User: The target is an Xre family antitoxin component of a Bacteroidaceae toxin-antitoxin system, possibly a single domain: MKTICATMDVMPTSVYRLESGTNNFNLKLLMNYLNAINARIVLSSANKSSVVFSDYEQFIDWLIQTRTQVSYTQRILAEKTGITHVTIANIESKKNVVTIDYFLKIIEVLNYELNIESI

The starting binder is a nanobody: DVQLVESGGGSVQAGGSLRLSCAASGKSLLSFGVGWFRQAPGKEREGVAAGLPSKNFYYYADSVKGRFTVSLDNAENTVYLQMNSLKPEDTALYYCAAYRSISFVTLDPNYYDYWGQGTQVTVSS

Here is the predicted structure of the unmutated complex.
Amino acid sequence: MKTICATMDVMPTSVYRLESGTNNFNLKLLMNYLNAINARIVLSSANKSSVVFSDYEQFIDWLIQTRTQVSYTQRILAEKTGITHVTIANIESKKNVVTIDYFLKIIEVLNYELNIESI
Amino acid sequence: DVQLVESGGGSVQAGGSLRLSCAASGKSLLSFGVGWFRQAPGKEREGVAAGLPSKNFYYYADSVKGRFTVSLDNAENTVYLQMNSLKPEDTALYYCAAYRSISFVTLDPNYYDYWGQGTQVTVSS
Repeated sequence: MKTICATMDVMPTSVYRLESGTNNFNLKLLMNYLNAINARIVLSSANKSSVVFSDYEQFIDWLIQTRTQVSYTQRILAEKTGITHVTIANIESKKNVVTIDYFLKIIEVLNYELNIESI
Repeated sequence: DVQLVESGGGSVQAGGSLRLSCAASGKSLLSFGVGWFRQAPGKEREGVAAGLPSKNFYYYADSVKGRFTVSLDNAENTVYLQMNSLKPEDTALYYCAAYRSISFVTLDPNYYDYWGQGTQVTVSS
């Protein structure tokens, strides 16, 4: 959450209350807000490769491909993130929208860092 | 499957411009993510620009932002890399590449399945 707070310095104060830790702040909401202010999420890996999404559905497709590429089953990803297997399955089937805290755990386990860029 | 042929490389003075072309055959580039990569002597291949032509959504490496632009000519099934304000550091063999997904944009060459043979760009000071 601190990384997101530091990155959210470019956000209007009206979005500030969504990060209080008492709300249902999720990645789709974050992406919609960023698009409205001409910003976007960029995921960076240790080899400095960048991955960019235009919408939430693209994150889900990327997640499935990326965990499969490193031979992680949903159960392995759940074990490594501390998120339940059922929750991982519901995120990937789009039954549930991933919360920011779970999103950060997932990308960390996959060796990606969150950045937010203008334009 | 898709086959890619680059063209438009050459020599130019620093500050000059070049436009690279990547003509695709076999399948429409609207069904693919596309990327431009380059490799200078003694260096690893690096992503320069990538995008989803079907969504008009492109992403650029920091080293080329504001100077390079990708576009699609849908009628010719051709992707272009417009390179402006060229620097000697831009000297490299440039590759066009594609991958079968319209879900995300990546500069990671390991995601790309189809590659051209490359076209040389040389920028003299």

Where do they meet?

Advisor: Every effect reported here rests on a model's assessment of a predicted interface, so structures and outcomes alike are computed, not measured. Numbering is sequential along each chain, without an antibody scheme.

In the binder's CDR3, V105 and L107 pair backbone to backbone with target V52 and S50, while F104 rests against target F53, W62 and Q65. In CDR2, F57 covers target V52, F53 and S54, and Y59 reaches target R40 and E117.

User: Does the V105Y variant retain less affinity than the starting design?

Advisor: Yes, it is predicted to retain less. The variant cannot be placed reliably on the target. Valine's hydrogen bond to target V52 needs only backbone, so tyrosine's bulk may be disturbing the pairing. The starting design remains the current lead.

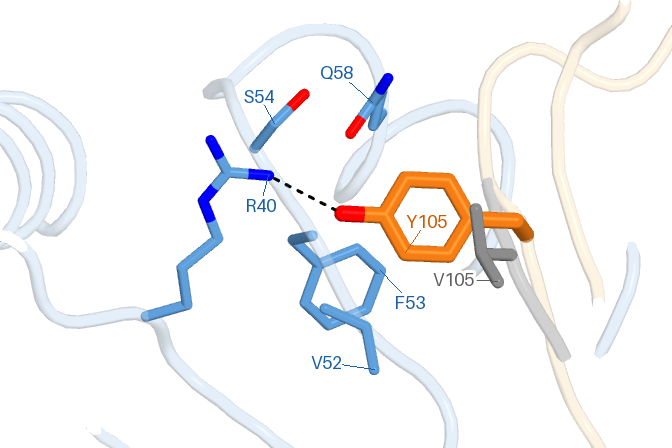
V105Y near target V52, F53 and S54, with the old side chain gray, the new one orange and target residues blue. Here and below, any dashes link polar atoms that lie close in one sampled model; the discussion ignores those that don't recur across predictions.

User: Does I102S/T106Q improve or worsen binding?

Advisor: Neither; it looks neutral in the prediction and is not kept. Position 102 only grazes the target either way, and Q106 loses threonine's hydrogen bond to the target S50 backbone. Binder Y111 also loses its bond to target T66, but a new one from the binder Y58 backbone to target R40 may compensate.

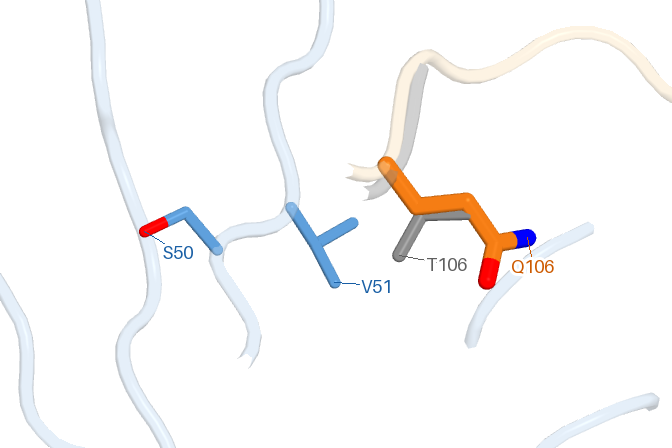
T106Q beside target S50 and V51.

User: What would you expect from K55N/I102D?

Advisor: Expect weaker binding, so the current lead stays. Binder K55 lightly contacts target S54, D55 and Q58, and I102 brushes target Q58. The variant's placement is uncertain, but its more negative charge may suit target D55 and D61 poorly.

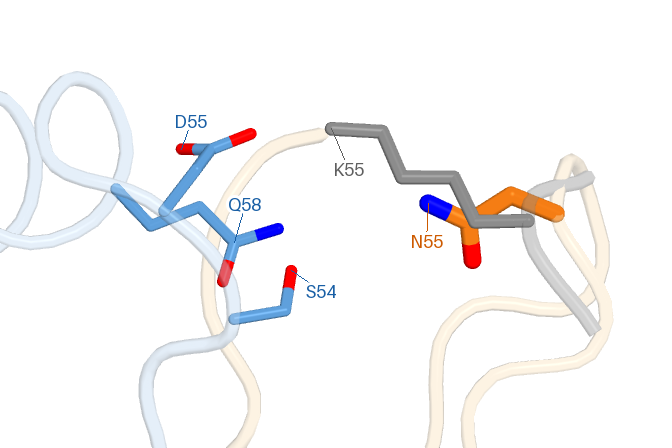
K55N near target S54, D55 and Q58.

User: Does Y99D/S103G retain less affinity than the current lead?

Advisor: No, it is predicted to hold more, and both replacements carry forward. Position 99 has no consistent target contact before or after. Glycine gives up serine's hydrogen bonds to target Q58 and D61, while binder F104 gains contact with target V51. The loop may settle differently, though neither replacement can be credited alone.

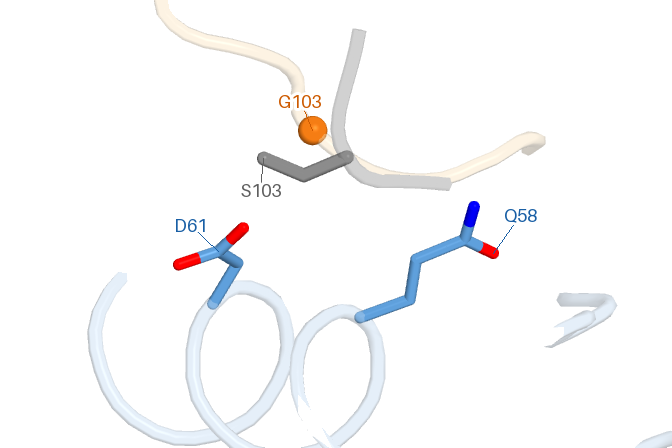
S103G beside target Q58 and D61.

User: Can you tell me whether D108H improves or worsens binding?

Advisor: It worsens predicted binding and is dropped. Aspartate lies against target S49, whereas the histidine variant has no dependable placement. That contact alone does not explain the preference.

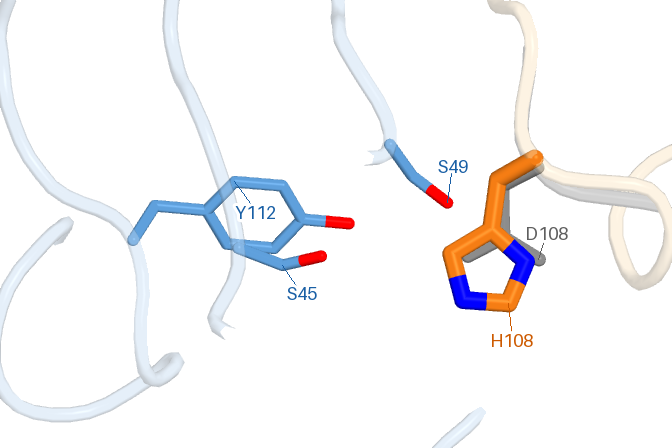
D108H near target S45, S49 and Y112.

User: What if G103D/L107V were applied?

Advisor: Expect much weaker binding; neither is kept. Binder G103 skims target Q58, D61 and Q65, and L107 lies along target S50. With no reliable complex for the variant, repulsion from target D61 and poorer packing by the shorter valine are only possibilities.

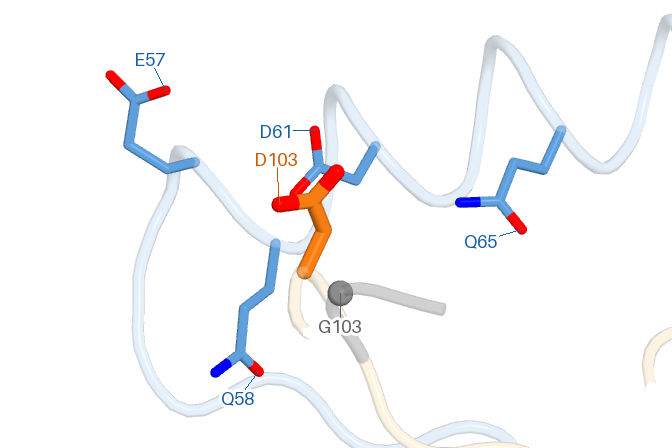
G103D, laid onto the earlier design's pose, near target Q58, D61 and Q65.

User: Does Y59H retain less affinity than the current lead?

Advisor: No, it is predicted to hold far more, and becomes the current lead. Tyrosine spreads over target R40, V42, S50, V52 and E117, hydrogen bonding to the last. Histidine sits against target S50 and V52 and bonds to that serine instead.

Binder K55 also gains a hydrogen bond to target S54, while V105 and T106 settle against target V52 and V51. The smaller polar ring may let both loops seat more closely.

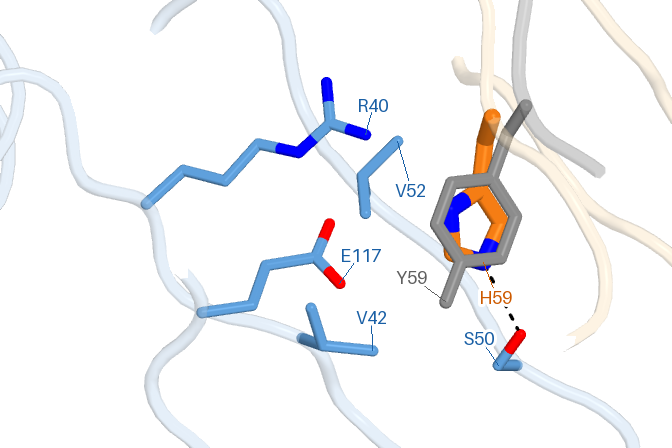
Y59H among target R40, S50, V52 and E117.

User: Does G103L/F104L improve or worsen binding?

Advisor: It greatly worsens modelled binding and is discarded. Binder G103 bonds through its backbone to target Q58, and F104 nestles among target V51, F53, D61, W62 and Q65. The variant cannot be positioned with confidence. Losing the aromatic ring, crowding position 103, or both could be responsible.

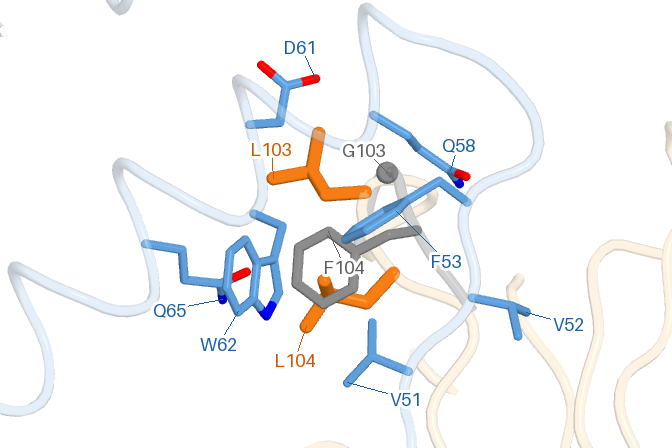
G103L/F104L near target F53, Q58, W62 and Q65.

User: What would you expect from R100K/G103S?

Advisor: Expect stronger binding, making this candidate the current lead. Neither residue at 100 engages the target consistently. The restored serine keeps the backbone bond to target Q58 and adds a hydrogen bond to target D61. Its hydroxyl suits that carboxylate, although the pair does not isolate its effect.

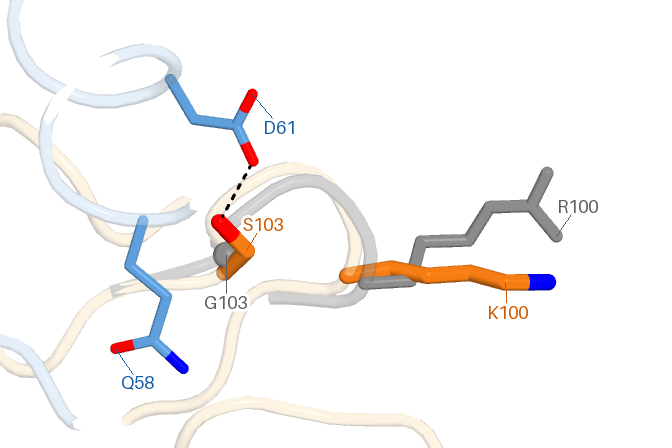
R100K/G103S with target Q58 and D61.

User: Does Y58F/V105Y retain less affinity?

Advisor: Yes, far less by prediction, so the current lead stands. Binder Y58 bonds through its backbone to target R40, and V105 both pairs with and leans on target V52. No trustworthy arrangement emerges for the variant. Since V105Y also hurts alone, it is the likelier cause.

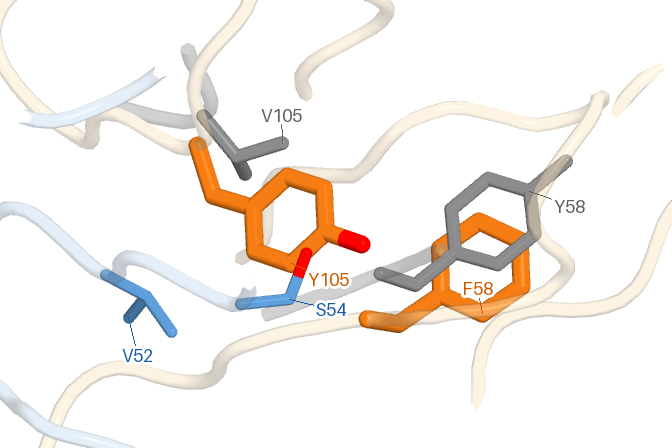
Y58F/V105Y near target V52 and S54.

User: Does F57N help or hurt binding?

Advisor: It hurts predicted binding badly and is not kept. Phenylalanine covers target R40, V52, F53 and S54, whereas asparagine offers only a hydrogen bond to that arginine. Binder H59 gains contacts with target V42 and E117, but V105 loses its packing against target V52. The new contacts apparently cannot replace a broad ring.

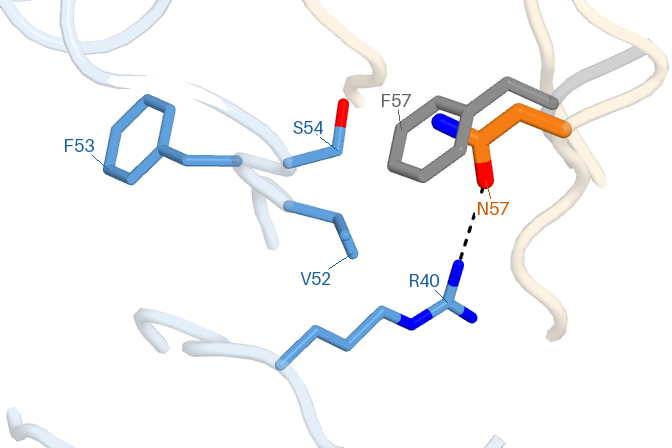
F57N beside target R40, V52, F53 and S54.

User: What should I expect with K55H?

Advisor: Expect much weaker binding, so lysine stays. In the current lead it forms a salt bridge with target D55, while histidine makes no lasting contact. Shorter and mostly uncharged, histidine probably lacks both the reach and the attraction.

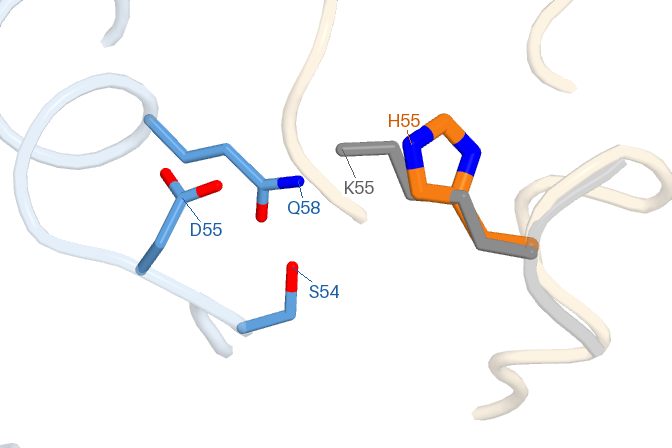
K55H near target S54, D55 and Q58.

User: Does I102T/L107Y retain less affinity than the current lead?

Advisor: Yes, its computed affinity is far lower, and it is set aside. Position 102 still just brushes target Q65. Y107 keeps the backbone pairing and adds contacts with target S49 and S50. However, binder Y58 and H59 lose their respective bonds to target R40 and S50, and V105 loses packing, though H59 gains a bond to target E117. A local gain may come at the cost of the wider fit.

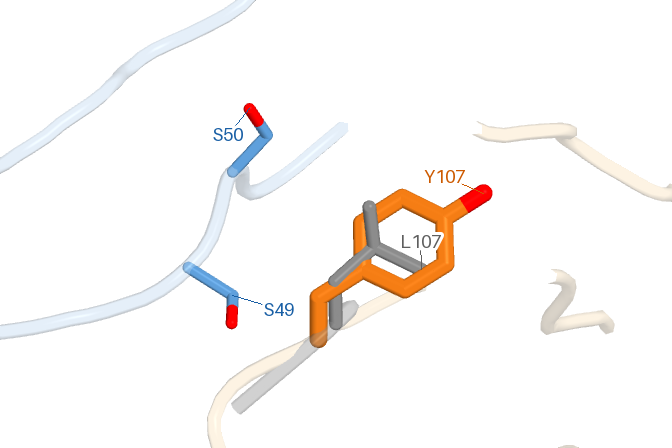
L107Y beside target S49 and S50.

User: Does Y58A/S103N improve or worsen binding?

Advisor: It sharply worsens predicted binding, and neither carries forward. A58 retains the backbone bond to target R40, and N103 keeps the bonds to target Q58 and D61 while adding packing. The contacts do not explain this loss.

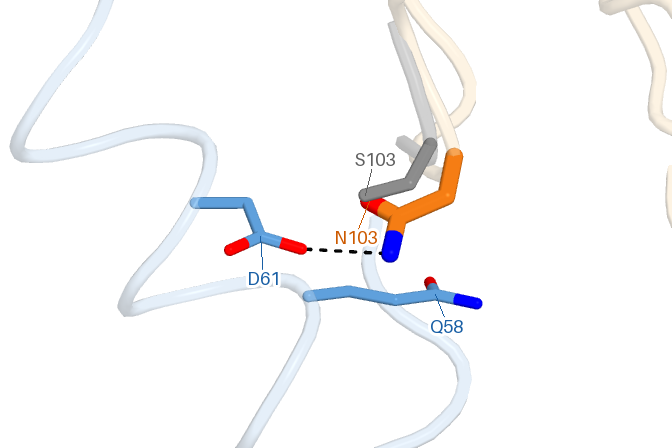
S103N beside target Q58 and D61.

User: What would you expect if F57L/H59Y were applied?

Advisor: Expect far weaker binding, leaving the current lead unchanged. Of phenylalanine's partners, leucine keeps only target S54. Tyrosine regains its original contacts but lacks histidine's hydrogen bonds to target R40 and S50, and binder V105 and T106 lose their packing. This fits the single replacements at both positions, so both may contribute.

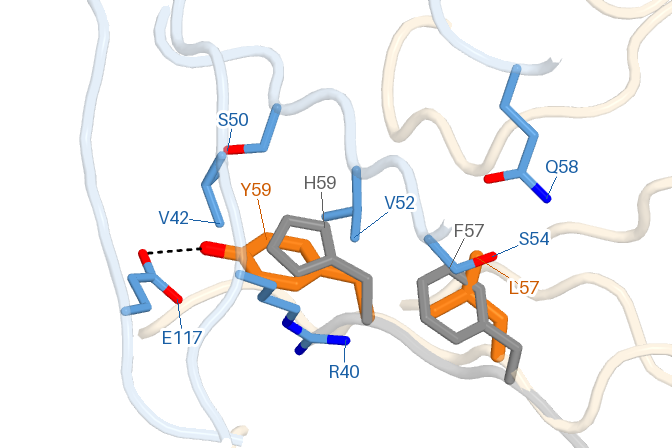
F57L/H59Y among target R40, S50, V52, S54 and E117.

User: Does F104Y/Y111I retain less affinity?

Advisor: No, it is predicted to retain about the same, and is not adopted. Y104 occupies phenylalanine's patch and hydrogen bonds to target Q65, while I111 loses tyrosine's bonds to target T66 and Q69. Both replacements may be harmless, or their effects may cancel.

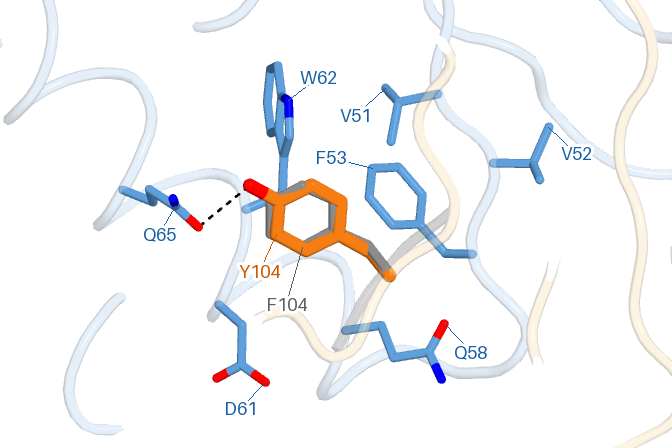
F104Y among target V51, F53, D61, W62 and Q65.

User: Can you tell me whether T106A improves or worsens binding?

Advisor: It worsens modelled binding, so threonine stays. Both residues touch target V51, leaving the cause unclear, though alanine offers less surface for packing.

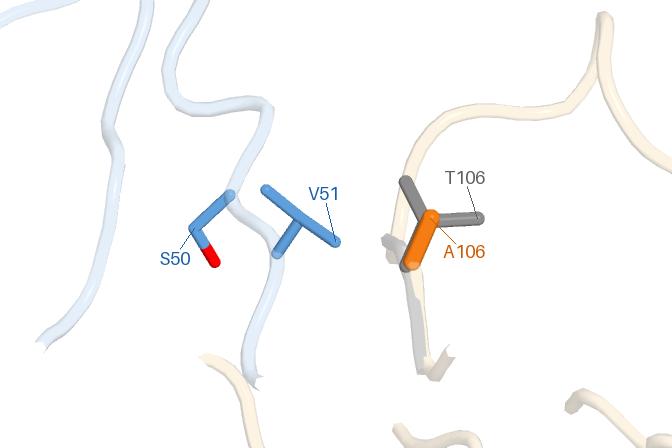
T106A beside target S50 and V51.

User: Which candidate is best overall?

Advisor: The one carrying Y59H/Y99D/R100K, with serine restored at 103. Its interface is confidently modelled, and its predicted binding is far better than the starting design's.

Its sequence: DVQLVESGGGSVQAGGSLRLSCAASGKSLLSFGVGWFRQAPGKEREGVAAGLPSKNFYHYADSVKGRFTVSLDNAENTVYLQMNSLKPEDTALYYCAADKSISFVTLDPNYYDYWGQGTQVTVSS

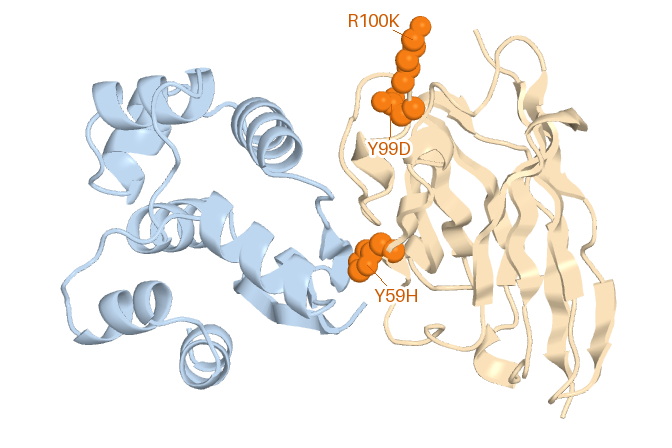
The whole final complex, with the target pale blue, the binder pale orange and side chains that differ from the start as orange spheres.

User: What does this target want from a binder?

Advisor: In CDR2, the predictions favor a long, positive K55 facing target D55, an aromatic F57 over target V52 to S54, and a compact, polar H59 bonding to target R40 and S50.

In CDR3, they favor a small residue at 103, an aromatic ring at 104 against target F53 and W62, and V105, T106 and L107 running along target S50 to V52, followed by D108. Binder D99 and K100 belong to the best design, but their individual value is unknown.

They argue against tyrosine at binder positions 59 and 105, histidine at 55 and 108, asparagine at 57 and alanine at 106. Larger residues at 103, leucine at 57 or 104, and replacements at 58 or 107 also look risky, though that evidence comes only from paired changes.